The target is a peptidase from a member of the Sphingomonadaceae, and the sequence shown may be only one domain of it. The binder is a minibinder of 92 residues, and its third and fourth helices face the target.

Target sequence: MPEAYELTAPDGMAIDQDLLAEATPVFKELGLSNDQANTILPVAKSLMDKTRDATVQGMIDAGNQQRKAWLDEAKADAEIGGNNWDGSLHNAAKALDALGHPEGSPFRQALNETGFGNHPEFIRIFAGLGARIGEDGDFVRADAGAKVDVPLEKRLYPND

Starting binder sequence: SESLAEELFEAIQNDDEQAEEVLQKLVKAAGDNKQGKRIVKLLRILLPELRDVKNQIEENGGYSDEAVERIVSIAVIARVMVEILIEAIDSN

Folding the sequences together gives this model.
Amino acid sequence: MPEAYELTAPDGMAIDQDLLAEATPVFKELGLSNDQANTILPVAKSLMDKTRDATVQGMIDAGNQQRKAWLDEAKADAEIGGNNWDGSLHNAAKALDALGHPEGSPFRQALNETGFGNHPEFIRIFAGLGARIGEDGDFVRADAGAKVDVPLEKRLYPND
Amino acid sequence: SESLAEELFEAIQNDDEQAEEVLQKLVKAAGDNKQGKRIVKLLRILLPELRDVKNQIEENGGYSDEAVERIVSIAVIARVMVEILIEAIDSN
């Protein structure tokens, strides 16, 4: 059992002094030779890679589940959902456009990244604002009720 | 007006406690304004999301590109919502 270990990191693995300080007492307690300690490093890297990949995939899955849960809740909402859903989507998009946040803008990109564009409270706020644009004497809006052609989720997440 | 939006934008990226202080200023500014109250409600939904992302980063020992992008996105949303709140109050 060496007093100090001479470790050779596999490609893509970093061994800093903090990691070495944590590992060395364990290697000594197990009575490992330097060759045995170096034999463990590829296994440790594989475990680190698998854990990182699982964590990233878990974050992706959770984000998608949250987007779906919020959208399902919004579609079922008594105020903005049900028979009102198409109108809510139209009015929310209209409000976002009128406020200077069209598709591709930083705000729309942030809504896509976070999934907040699907949140029932977000849709409620912007659908309400959009409905009022015609009420405040928006003279260019003579016939709005017939023109819902793209779902809001497609407008906010065009590549979904 | 716009200084509050910038203050929240910076606080969200740097300091959760400072972000809550700015939010309390926005609650007072919104007062009884109906749209202002709704916007504050949405902002209160955003702050826990930021806290969760920061906690995951601290547990995993650093910032990934994905985590940074999410923090910046939350900050962009918060900034725009404050700007809309200020317009709603001023239009009253």
């Amino acid at each position: 059992m060496p007093e100090a270990y001479e470790l050779t990191a596999p490609d893509g693995m970093a061994i800093d002094q903090d990691l070495l300080a944590e590992a060395t007492p364990v290697f000594k307690e197990l009575g490992l030779s330097n060759d045995q300690a170096n034999t463990i490093l590829p296994v440790a890297k594989s475990l680190m890679d698998k854990t990182r990949d699982a964590t990233v995939q878990g974050m992706i899955d959770a984000g998608n589940q949250q987007r779906k849960a919020w959208l399902d809740e919004a579609k079922a909402d008594a105020e903005i959902g049900g028979n009102n859903w198409d109108g809510s989507l139209h009015n929310a998009a209209k409000a976002l456009d009128a406020l200077g946040h069209p598709e591709g803008s930083p705000f729309r990109q942030a809504l896509n990244e976070t999934g907040f564009g699907n949140h029932p409270e977000f849709i409620r706020i912007f659908a309400g604002l959009g409905a009022r644009i015609g009420e405040d004497g928006d003279f260019v809006r003579a016939d709005a009720g017939a023109k819902v052609d793209v779902p809001l989720e497609k407008r906010l997440y065009p590549n979904d | 007006s716009e200084s509050l939006a910038e203050e929240l934008f910076e606080a969200i990226q740097n300091d959760d406690e400072q972000a809550e202080e700015v939010l309390q200023k926005l609650v007072k500014a919104a007062g009884d304004n109906k749209q202002g109250k709704r916007i504050v409600k949405l902002l209160r939904i955003l702050l826990p999301e930021l806290r969760d992302v920061k906690n995951q980063i601290e547990e995993n020992g650093g910032y990934s590109d994905e985590a940074v992008e999410r923090i910046v996105s939350i900050a962009v949303i918060a900034r725009v919502m404050v700007e809309i709140l200020i317009e709603a109050i001023d239009s009253n």

The site on the target is mostly helical. Nonpolar and aromatic residues, among them L99, F107, A110, L111, F116, F122, I125, F126 and L129, form much of its surface. Charged residues sit among them: E113, E121, R124 and R132 on helices, with E79 and R141 on loops. H101, H119 and F139 also lie on loops.

In the starting design, binder helix 3 runs Q35, R38, K41, L42, I45, L46 and E49 along the stretch from L129 to F116. Binder helix 4 sets E69, S73, V76, I77, V80, M81 and I84 against A110, F107, F126 and their neighbors. K41 forms a salt bridge with target E121, while E69 sits near target E113, a like charge.

Every structure and every verdict on binding here is computed; nothing has been measured. Each step is compared with the running best, which at first is the starting design.

Flagging Q35I with S73N — probably far tighter than the running best, so both mutations carry forward. On helix 3, Q35 rests against target L129; I35 only grazes L129 and R132. On helix 4, S73 touches A110 and E113, while N73 keeps A110 alone. Elsewhere, M81 gains F107. A nonpolar residue may suit L129 better than glutamine does, but these modest changes don't explain so large a predicted gain, and neither mutation can be credited alone.

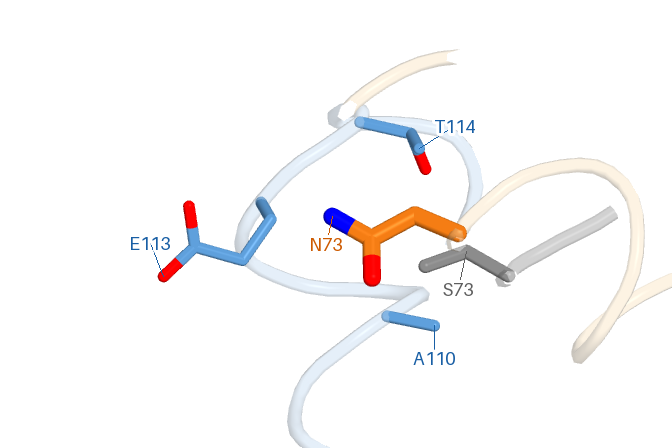
Close-up of S73N, with the old side chain in gray, the new one in orange and target residues A110, E113 and T114 in blue. Dashes in these pictures mark polar contacts in a single prediction; the text goes by what most predictions agree on, which may be fewer bonds.

The N73I and V80F double mutant should bind the target far less avidly than the running best, by prediction, and is dropped. Both positions are on helix 4: N73 sits against A110, and V80 against H101 and F107. The model can't place the mutant reliably, so its new contacts are unknown. One likely problem is that isoleucine takes away the polar group at 73, close to the charged E113, though V80F may share the blame.

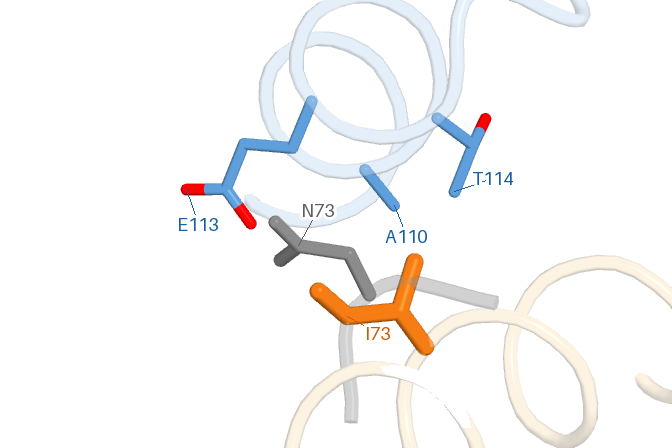
Close-up of N73I, with target residues A110, E113 and T114.

The R38V and I84S variant is likely to bind the target far less avidly than the running best, and is not kept. R38, on helix 3, lies along R124 and I125, and I84, near the end of helix 4, rests against F126. Again no trustworthy placement emerges. Serine at 84 probably suits the greasy face of F126 poorly, but the loss of arginine at 38 can't be separated from it.

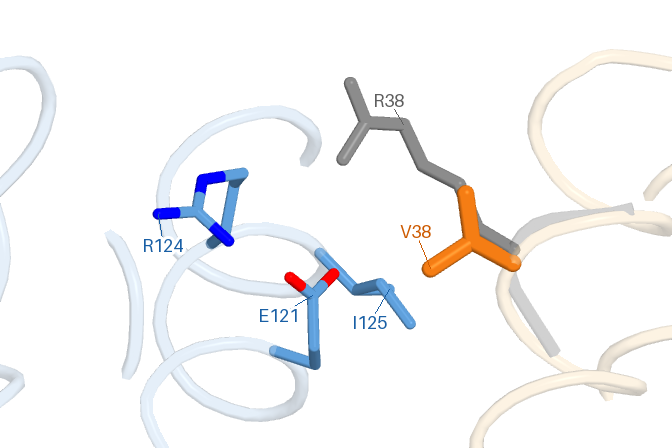
Close-up of R38V laid onto the earlier design's pose, with target residues E121, R124 and I125.

I77V with V80I, within the binding region of the binder, is predicted to disfavor binding to the target, a plain loss that leaves the running best in place. I77 is central to helix 4, touching F107, A110, L111, T114 and F116. V77 keeps all but T114, and I80 keeps H101 and F107. The binder shifts, bringing N73 to E113 and I84 to F107. The smaller valine may fill the space around 77 less well, although V80I changes at the same time.

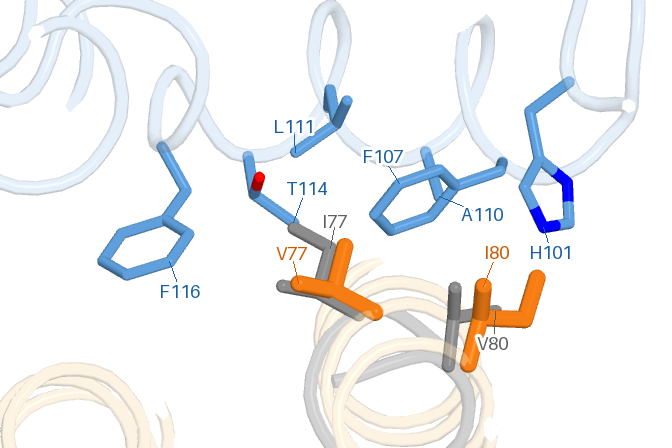
Close-up of I77V and V80I, with target residues H101, F107, A110, L111, T114 and F116.

In terms of predicted binding, L42K is a large step backward from the running best, and L42 stays. This is a single mutation, so the result belongs to it. L42 sits mid-helix 3 against F122 and I125. With lysine there, the complex has no dependable model. A positive charge is probably a poor match for that nonpolar pair.

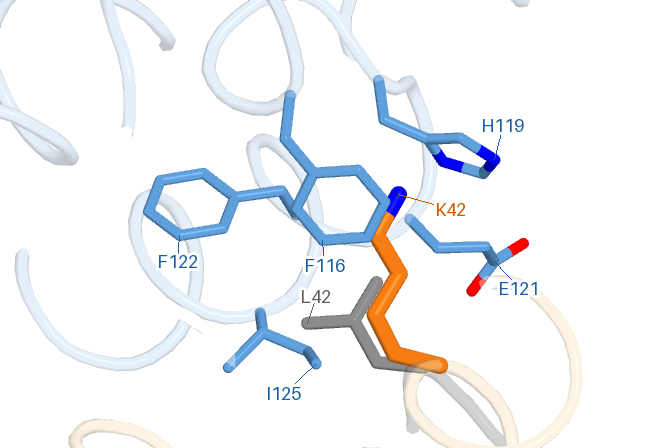
Close-up of L42K laid onto the earlier design's pose, with target residues F116, H119, E121, F122 and I125.

Flagging N73L with V76W — probably far looser than the running best, so neither is carried forward. Both N73 and V76 touch A110 from helix 4. The predicted placement is again too uncertain to read new contacts. Tryptophan is much larger than valine and may crowd the surface at A110, while leucine removes the polar group at 73; the two effects can't be told apart.

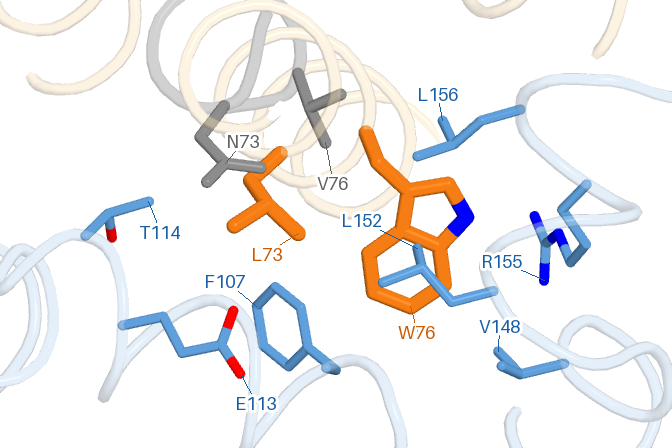
Close-up of V76W and N73L, with target residues F107, E113, T114, V148, L152, R155 and L156.

The K34E and R70L double mutant should bind the target far less avidly than the running best, as modelled, and is set aside. K34, on helix 3, has no steady target contact before or after. R70, on helix 4, brushes Q66, E113 and T114; L70 brushes only T114. The binder also shifts, with K41 leaving E121 and E66 leaving V56. Losing a positive charge near E113 is a plausible cause, but K34E changes charge too.

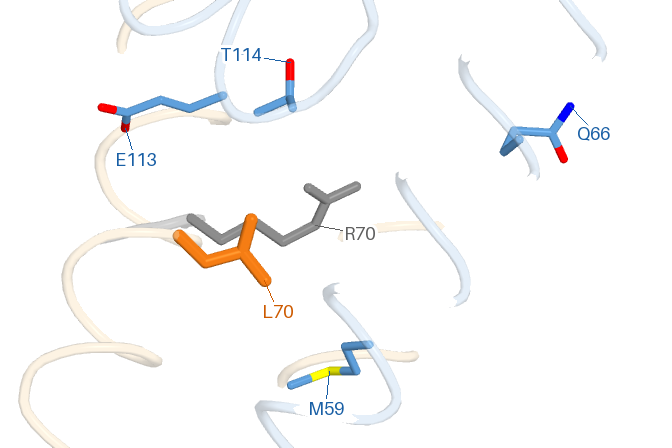
Close-up of R70L, with target residues M59, Q66, E113 and T114.

The R38F and I45N variant is likely to bind the target far less avidly than the running best, which stands unchanged. On helix 3, R38 lies along R124 and I125, and I45 touches H119 and E121. The mutant has no reliable placement. Phenylalanine lacks arginine's charge and asparagine lacks isoleucine's nonpolar surface; either loss could matter.

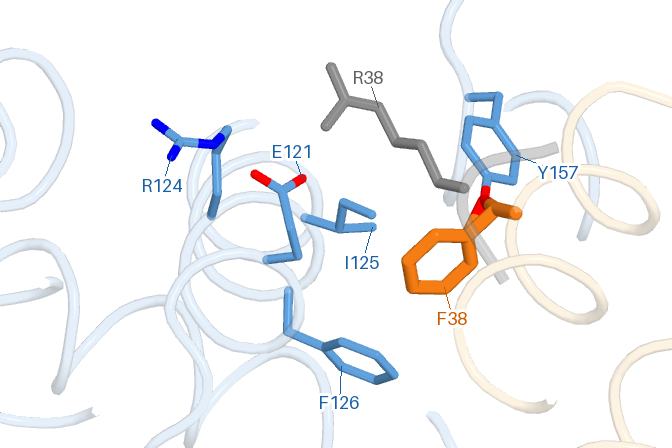
Close-up of R38F, with target residues E121, R124, I125, F126 and Y157.

A67Y, within the binding region of the binder, is predicted to have a neutral influence on binding to the target, and A67 is retained. This residue of helix 4 touches M59 as alanine and still does as tyrosine. R38 gains a salt bridge with E79, yet the prediction doesn't improve. The larger ring apparently finds no useful new partner.

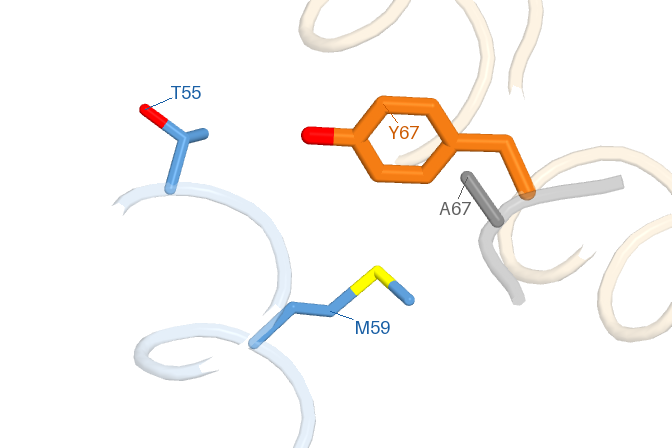
Close-up of A67Y, with target residues T55 and M59.

In terms of predicted binding, the combination of L46M, E66Q, I74K and E87Y is a large step backward from the running best, and all four are dropped. M46 keeps the contact with F116, and Q66 keeps V56. K74 trades a light touch on T114 for contact with F116, and Y87 reaches F139 and V140, where E87 touches nothing steadily. The contacts don't explain the loss: two are kept and others are added. With four changes at once, no single culprit can be named.

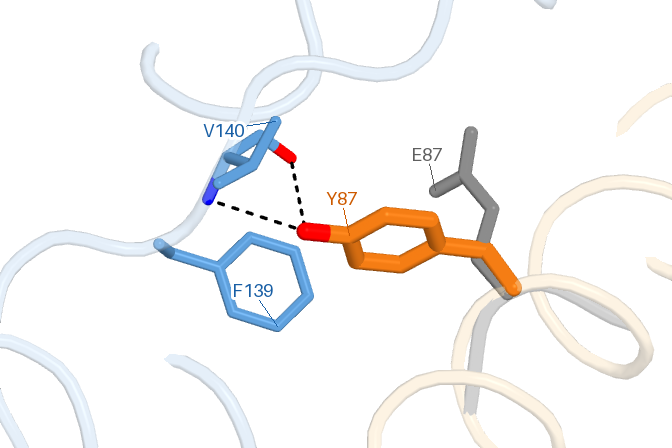
Close-up of E87Y, with the old binder laid onto the new pose and target residues F139 and V140.

Flagging N60R with E87P — probably looser than the running best, by a plain margin, so neither is kept. N60, near the end of helix 3, hydrogen-bonds to T55; R60 still touches T55 but without that bond. Position 87 has no steady target contact with either residue, and M81 loses F107. The missing hydrogen bond may contribute, though E87P can't be ruled out.

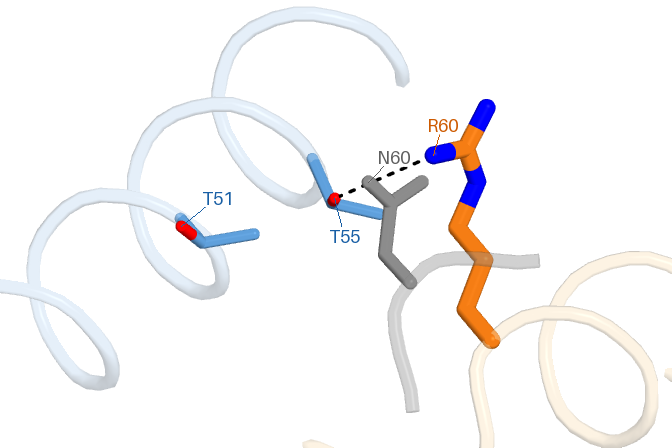
Close-up of N60R, with target residues T51 and T55.

The E49K mutant should bind the target less avidly than the running best, a plain predicted loss, so E49 remains. On helix 3, E49 hydrogen-bonds to Q66. K49 keeps that bond and adds W70 and F116. As the binder shifts, R38 pairs with E79, and M81 exchanges F107 for I125. The contacts look richer, so they don't explain the result, but as a single mutation it still counts against lysine here.

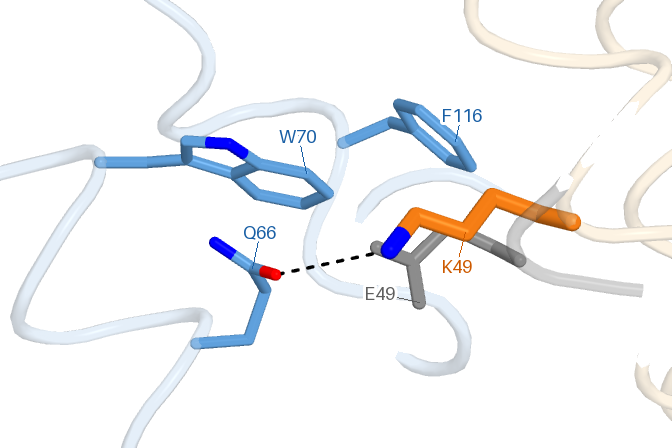
Close-up of E49K, with target residues Q66, W70 and F116.

The R38N and L42M variant is likely to bind the target less avidly than the running best, by a plain margin, and isn't carried forward. N38 keeps I125 but leaves R124. M42 keeps F122, loses I125 and picks up F116, H119 and E121. In the shifted pose, I39 and M81 reach I125, while E66 loses V56 and M81 loses F107. This mix of gains and losses doesn't settle which mutation hurts.

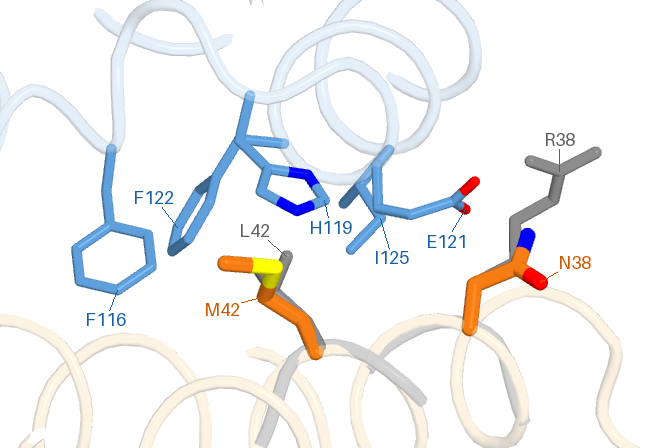
Close-up of L42M and R38N, with the old binder laid onto the new pose and target residues F116, H119, E121, F122 and I125.

L42F, within the binding region of the binder, is predicted to favor binding to the target, a plain gain, and becomes part of the running best. L42 touches F122 and I125; F42 keeps both and adds F116, H119 and E121. The binder shifts, R38 forms a salt bridge with E79, and I39 reaches I125. The larger aromatic side chain probably covers this mixed, largely nonpolar patch better.

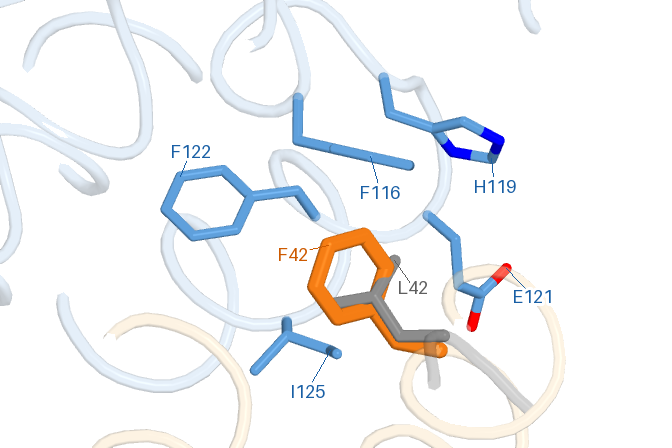
Close-up of L42F, with target residues F116, H119, E121, F122 and I125.

In terms of predicted binding, the set V76I, V80T, M81S and E87M is neither a gain nor a loss relative to the running best, which stays as it is. I76 keeps A110, and T80 keeps H101 and F107. S81 gives up F126 and only skims F107, while M87 lightly meets L99. The binder shifts as well. Serine's smaller side chain fits the lost contact at 81, but what offsets it is unclear.

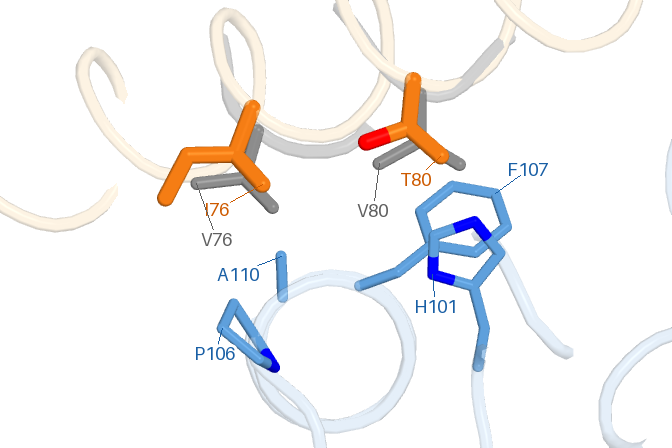
Close-up of V76I and V80T, with the old binder laid onto the new pose and target residues H101, P106, F107 and A110.

Flagging K41T with E69K — probably indistinguishable from the running best, so K41 and E69 are retained. K41 has a salt bridge with E121 but also sits near R124, a like charge. T41 still touches E121 without the bridge. On helix 4, K69 replaces a like-charge clash with a salt bridge to E113, while I45 loses E121. One charge pair may simply make up for the other.

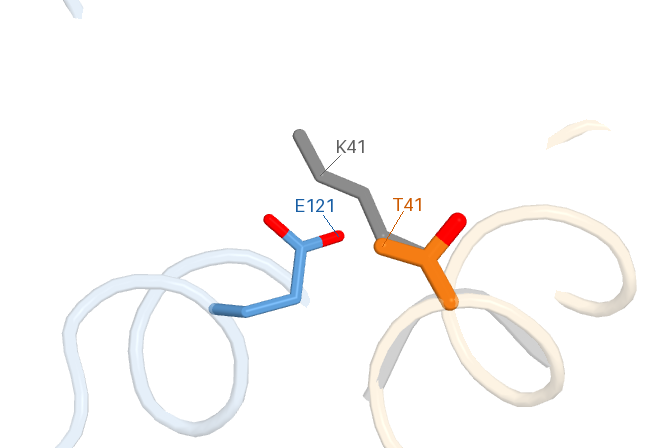
Close-up of K41T, with the old binder laid onto the new pose and target residue E121.

The mutant combining K41R, P48A, V53T and V80T should bind the target more avidly than the running best, a plain predicted gain, and all four are adopted. R41 stays against E121, although the salt bridge is no longer seen. Positions 48 and 53 on helix 3 have no steady target contact before or after, and T80 keeps H101 and F107. These contacts don't explain the gain, which can't be assigned to any one mutation.

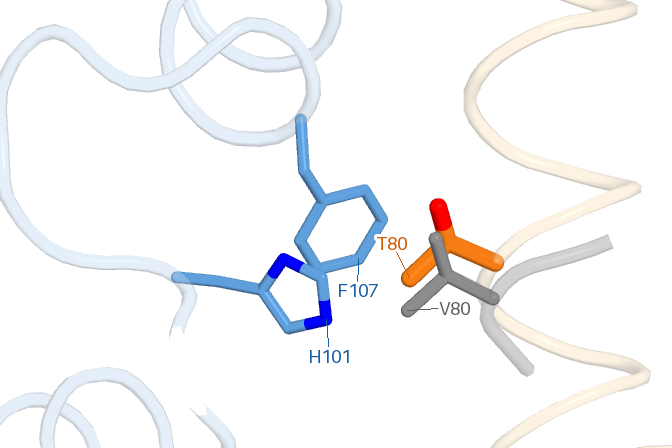
Close-up of V80T, with target residues H101 and F107.

This last running best is the best design overall, and it is predicted to bind far better than the starting design.

Final binder sequence: SESLAEELFEAIQNDDEQAEEVLQKLVKAAGDNKIGKRIVRFLRILLAELRDTKNQIEENGGYSDEAVERIVNIAVIARTMVEILIEAIDSN

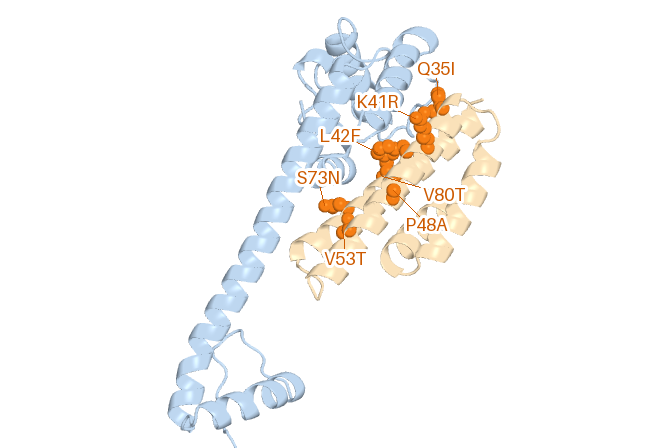
The whole final complex, with the target in pale blue, the binder in pale orange and the side chains that differ from the start as orange spheres.

The predictions favor a binder that lays two helices over this site, nonpolar where the target is nonpolar and polar near its acids. Position 42 gives the clearest lesson: a large aromatic residue is favored against F116, F122 and I125, and lysine is strongly disfavored. Methionine there came with a loss, but alongside R38N.

On helix 4, I77 covers F107, A110, L111, T114 and F116, and is best left as isoleucine, though its only test also changed V80. Position 73 appears to want a polar side chain: in the final model N73 hydrogen-bonds to E113, and both nonpolar replacements came with large predicted losses, each beside another mutation. Position 76 should stay modest in size; isoleucine sat within a neutral set, tryptophan within a poor one. Threonine is tolerated at 80.

Keep arginine at 38, where it can pair with E79, and at 70, where it hydrogen-bonds to the backbone of T114. Every replacement at either position accompanied a predicted loss, though never alone. Keep E49 as well, since lysine there is disfavored on its own. Position 41 is more forgiving, as long as contact with E121 remains.

Finally, avoid judging a mutation by added contacts alone. The R38 pairing with E79 appears in neutral, worse and better designs alike, so it is no guarantee of stronger predicted binding.